The target is a bacterial DUF4440 domain-containing protein.

Target sequence: MKKAFCMALLLLSSSCFAQSTDVKAVTDAVESMRQAMLSGEKSSLEKVGTPSLSYGHSSGRIENNAEFVDAIVTGKSQFKTLNLNDQTVQIDGDVAIVRHILEAKTNDSGKPGEVKIGVMLVMKKDSAGDWKLLARQAYKLPQ

Starting binder sequence: SENYTFPEMQRMLYEMLPYSPPLQRPLIYETLEEIRKVRTGENATPAGIAEARDSFQHNKDVYDRY

All structures and binding outcomes described here are computed, not measured.

Changing Y to Q at position 19 of the binder is predicted to reduce affinity compared with the starting design, our first parent. From its loop, Y19 lies against the target's K140, L141 and P142, whereas the mutant cannot be placed reliably on the target. Glutamine probably lacks the broad surface that a ring offers these side chains. The parent stays.

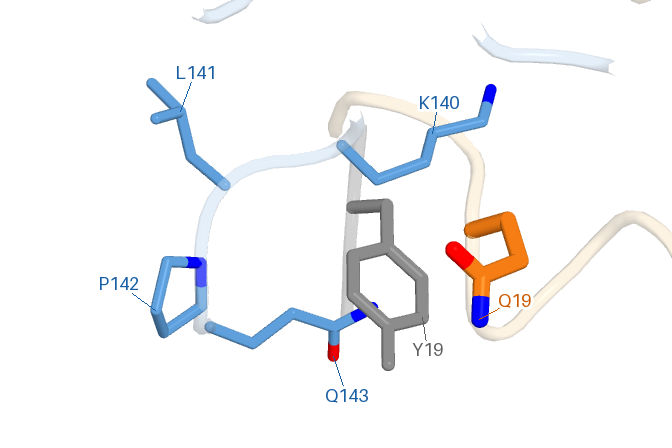
Y to Q at position 19, with the old side chain gray, the new one orange and target residues K140, L141, P142 and Q143 blue. Dashes in these pictures mark polar contacts in a single prediction; only those that persist from model to model count as bonds in the text.

R to E at position 39 and D to N at position 61: predicted binding rises sharply. Position 39, in helix 2, has no lasting target contact either way. In helix 3, N61 now grazes the target's D108, so removing a negative charge may ease repulsion, though neither mutation is tested alone. Elsewhere, binder Q24 gains packing against target E114, and binder Y66 gains a hydrogen bond to the backbone of target Q78. This mutant becomes the parent.

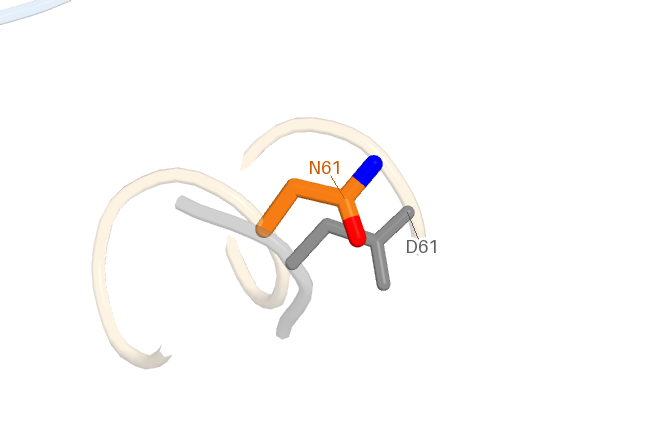
D to N at position 61, with no target residue near enough to draw.

Carrying P to H at position 22, L to H at position 23 and R to T at position 65, the binder is expected to be much weaker than the parent. In helix 2, P22 brushes the target's E114, while L23 packs against it and hydrogen-bonds to it through the backbone. In the binder's tail, R65 makes a backbone hydrogen bond to target H57. The mutant has no dependable bound structure to show which change matters, and it is dropped.

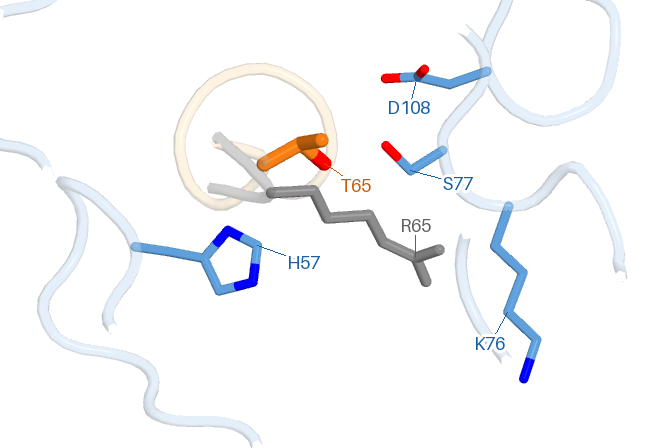
R to T at position 65, with target residues H57, K76, S77 and D108.

The model suggests that P to A at position 7, K to Q at position 37 and E to K at position 51 leave affinity far lower than before. These sites, one in each helix, have no persistent target contact in either design. Binder Q24 loses its packing on target E114, and binder Y66 its backbone hydrogen bond to target H57, but the contacts do not reveal why. The parent is kept.

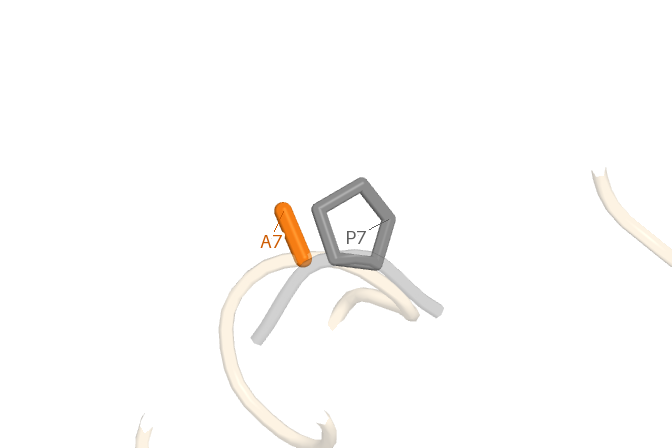
P to A at position 7, with no target residue in drawing range.

Together, P to D at position 7, N to D at position 61 and D to E at position 64 are predicted to reduce affinity greatly. Position 7 stays off the interface, and E64 in helix 3 keeps the old contacts with target S59. Position 61 loses its light touch on target D108. Restoring an acid there fits the repulsion idea without proving it. None of these mutations is retained.

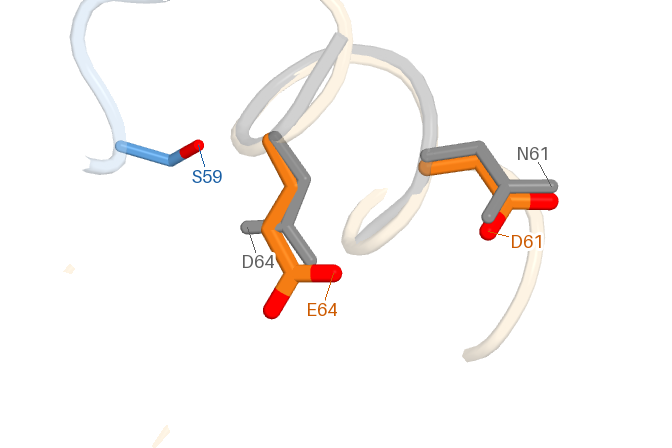
D to E at position 64 and N to D at position 61, with target residue S59.

V to F at position 62, Y to I at position 63 and R to E at position 65: computed binding falls steeply. In the parent, V62 skims the target around T106, D108 and V115, Y63 rests on target K140, and R65 bonds through its backbone to target H57. No convincing complex emerges for the mutant. Crowding by phenylalanine, loss of the ring at 63 or another acid near D108 could each contribute. The parent stands.

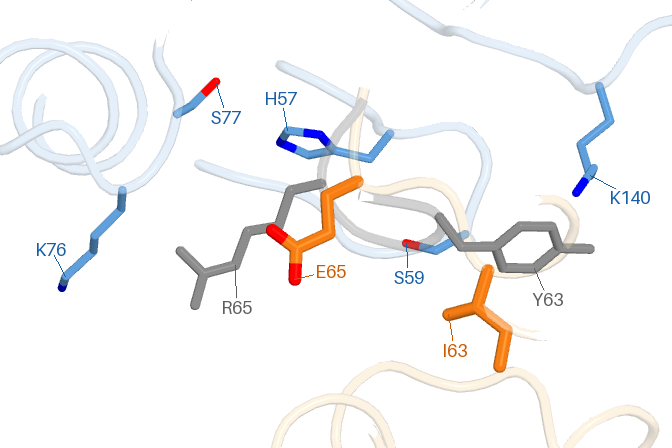
R to E at position 65 and Y to I at position 63, with target residues H57, S59, K76, S77 and K140.

With L to Y at position 27, V to L at position 62 and Y to F at position 63, the binder is modelled as far weaker than the parent. In helix 2, L27 grazes target P112 and G113, while Y27 reaches only P112. F63 preserves the contacts with target K140, and L62 presses more closely on target G113 and V115. However, backbone hydrogen bonds from binder L23 to target E114 and binder Y66 to target H57 disappear, perhaps because added bulk shifts the binder. The mutant is set aside.

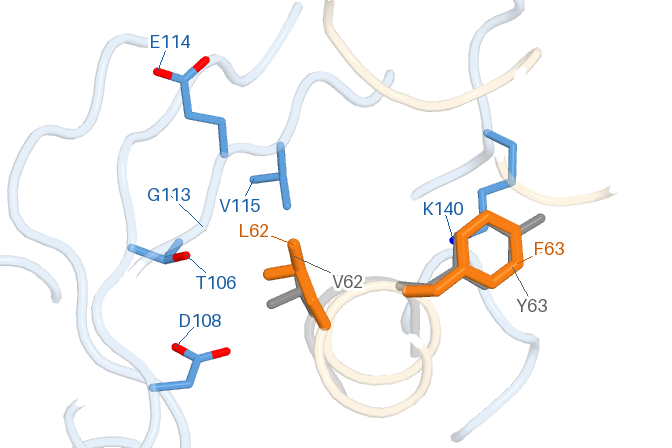
V to L at position 62 and Y to F at position 63, with target residues including G113, V115 and K140.

The model suggests that P to Q at position 21 and L to Y at position 23 leave affinity much lower. The loop residue P21 sits against the target strand at E114, V115 and K116, which Q21 only brushes. Y23 packs against target G113 and E114, but binder positions 23 and 24 both lose their hydrogen bonds to E114. Proline's rigidity and leucine's smaller size may help seat this segment. A salt bridge appears between binder R65 and target D108, yet the parent remains ahead.

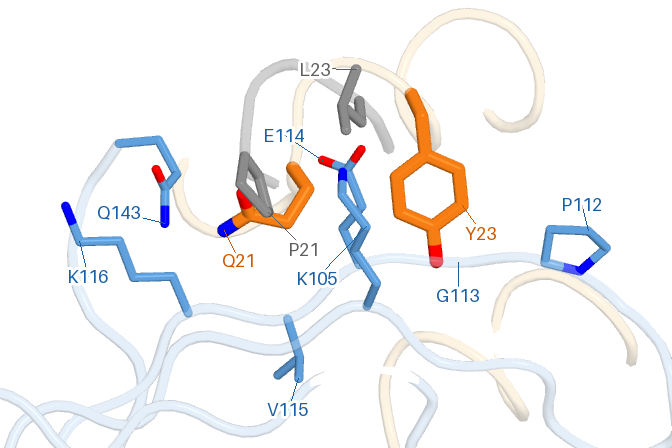
P to Q at position 21 and L to Y at position 23, with target residues including G113, E114, V115 and K116.

Combining P to A at position 7, K to Q at position 37 and S to D at position 55 is predicted to enhance affinity. Positions 7 and 37 remain off the interface. In helix 3, D55 lightly touches target K111, which serine did not, suggesting a favorable charge pairing. The same mutations at 7 and 37 fared badly alongside K51, which points to positions 51 and 55 as the difference. All three mutations enter the new parent.

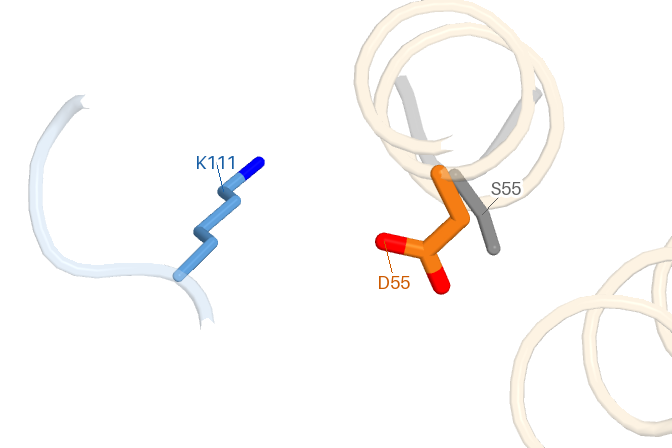
S to D at position 55, with target residue K111.

P to N at position 18 and H to I at position 58: predicted binding is far below the parent's. The loop residue P18 shares a backbone hydrogen bond with target Q143. H58, in helix 3, leans on target K111 and hydrogen-bonds to the backbone of P112. The mutant's placement is uncertain. Asparagine may loosen the loop, and isoleucine's side chain cannot form histidine's hydrogen bond. Neither is kept.

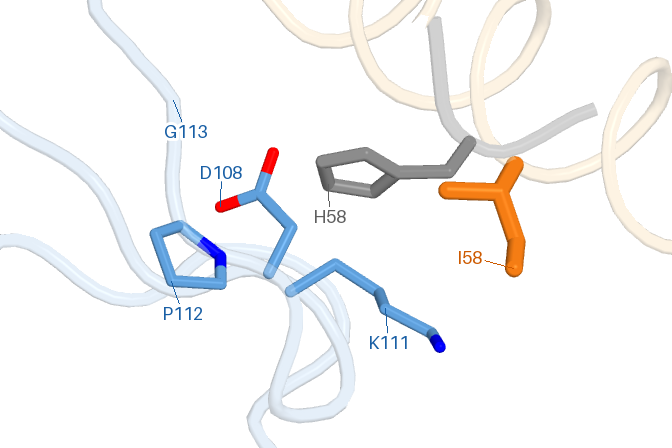
H to I at position 58, with target residues D108, K111, P112 and G113.

Carrying P to K at position 26, the binder is expected to be stronger than the parent. Neither residue holds a target contact, but nearby binder L23 gains packing against target K105. Proline lacks the backbone hydrogen used in helical bonding, so replacing it may let helix 2 settle more favorably. This mutant becomes the parent.

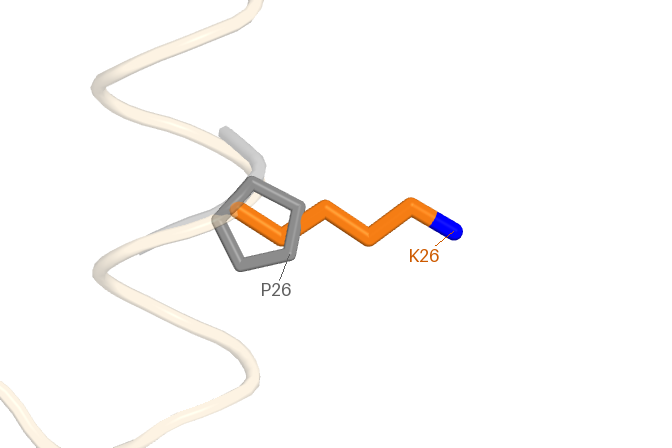
P to K at position 26, with no target residue close enough to show.

The model suggests that S to Y at position 20 and H to F at position 58 leave affinity far lower than before. Loop position 20 touches the target only lightly with either residue. F58 packs against target D108 and K111 but loses the hydrogen bond to the P112 backbone, while binder D55 gains a salt bridge to K111. Both replacements of H58 thus hint that its hydrogen bond matters, although neither comes alone. The parent is unchanged.

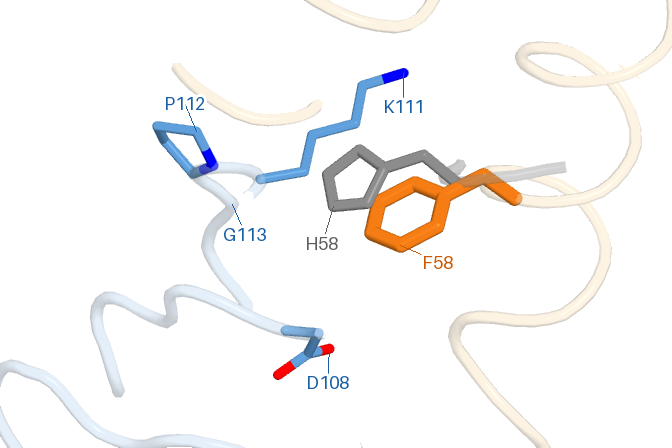
H to F at position 58, with target residues D108, K111, P112 and G113.

Compared with the parent, A to D at position 7, Q to E at position 10 and Q to K at position 37 are predicted to preserve affinity. None of these sites in helices 1 and 2 engages the target steadily, before or after. D7 therefore looks a less likely cause of the earlier loss alongside D61 and E64. The parent is retained.

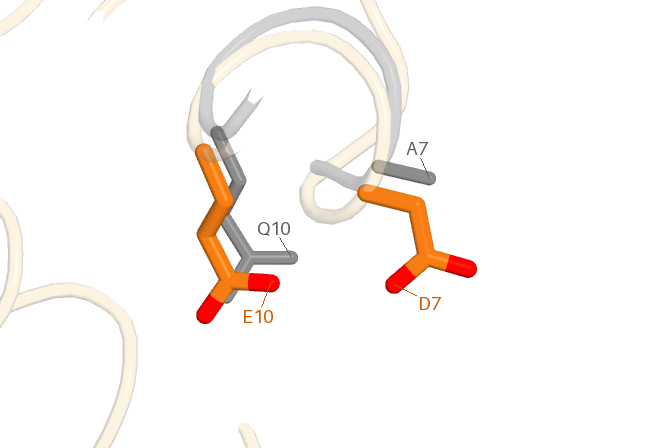
A to D at position 7 and Q to E at position 10, with no target residue near enough to draw.

Y to R at position 19: modelled binding drops sharply. Arginine keeps the packing against target K140 but gives up L141 and P142, and neighboring binder P18 loses its backbone hydrogen bond to target Q143. As with glutamine, a flexible polar side chain seems a poor substitute for the ring, and a positive charge beside K140 may add to the cost. Y19 stays.

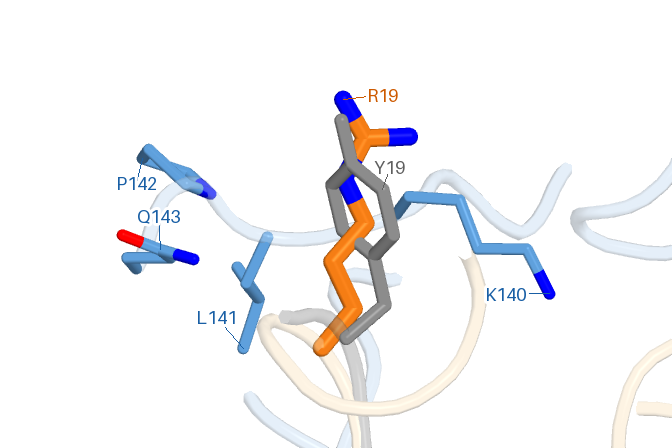
Y to R at position 19, with target residues K140, L141, P142 and Q143.

With only Q to K at position 37, the mutant is expected to bind about as well as the parent. Neither side chain makes a lasting target contact, so Q37 probably contributed little to the gain it shared with A7 and D55. The parent keeps Q37.

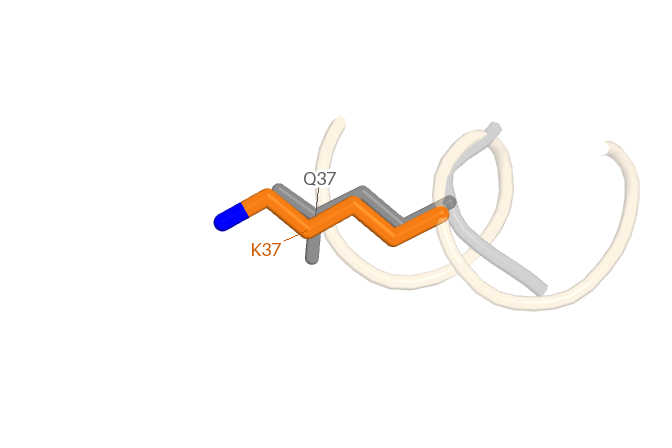
Q to K at position 37, with no target residue in drawing range.

The model suggests that V to L at position 62 leaves affinity lower than before. From helix 3, valine only skims the target, whereas leucine packs against its T106, G113 and V115. Meanwhile, packing is lost between binder L23 and target K105, and between binder D64 and target S59. The larger side chain may improve its own fit at the expense of others, consistent with both earlier mutants that enlarged this residue. V62 stays.

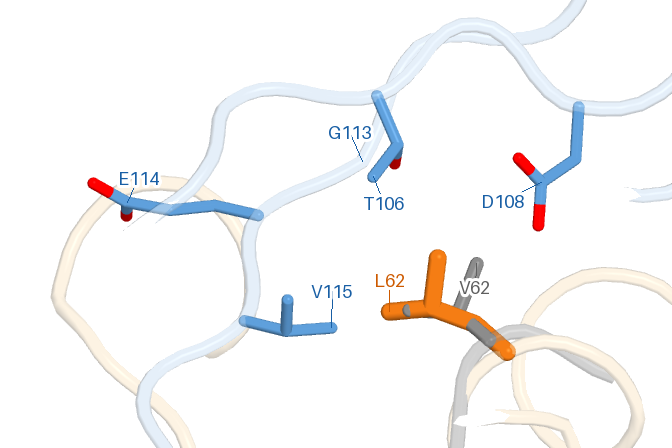
V to L at position 62, with target residues T106, D108, G113, E114 and V115.

The best design overall carries P to A at position 7, P to K at position 26, K to Q at position 37, R to E at position 39, S to D at position 55 and D to N at position 61. It is predicted to bind far better than the starting design, and its interface is modelled with confidence.

Final binder sequence: SENYTFAEMQRMLYEMLPYSPPLQRKLIYETLEEIRQVETGENATPAGIAEARDDFQHNKNVYDRY

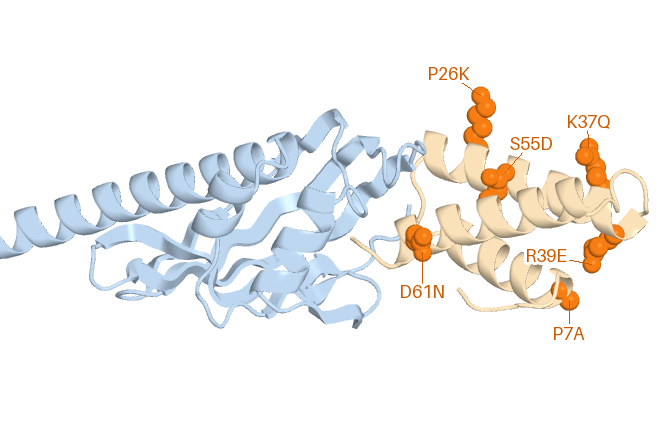
The whole final complex, with the target pale blue, the binder pale orange and side chains that differ from the start as orange spheres.

For this target, the predictions favor keeping the main contact residues and adjusting their surroundings. Binder position 19 does best with tyrosine's ring against target K140, L141 and P142, beside the backbone bond from binder P18 to target Q143. The target strand around E114 appears to suit the binder's rigid P21, aliphatic L23 and hydrogen-bonding Q24. At binder position 58, histidine offers both packing on target K111 and a hydrogen bond to P112. Binder Y63, D64 and R65 supply backbone hydrogen bonds to target K140, S59 and H57. Binder Y66, never varied, sets its ring against target S77, F79, T106 and V115 and hydrogen-bonds to Q78 and D108.

Around these contacts, the predictions favor a small valine at binder position 62 and lysine over proline at 26. Less certainly, since they come from combined mutations, they favor a neutral amide at 61 near target D108 and an acid at 55 near target K111. They argue against flexible polar residues at 19 and extra bulk at 62 and, more tentatively, against lysine at 51, purely hydrophobic residues at 58 and replacing P21, L23 or R65.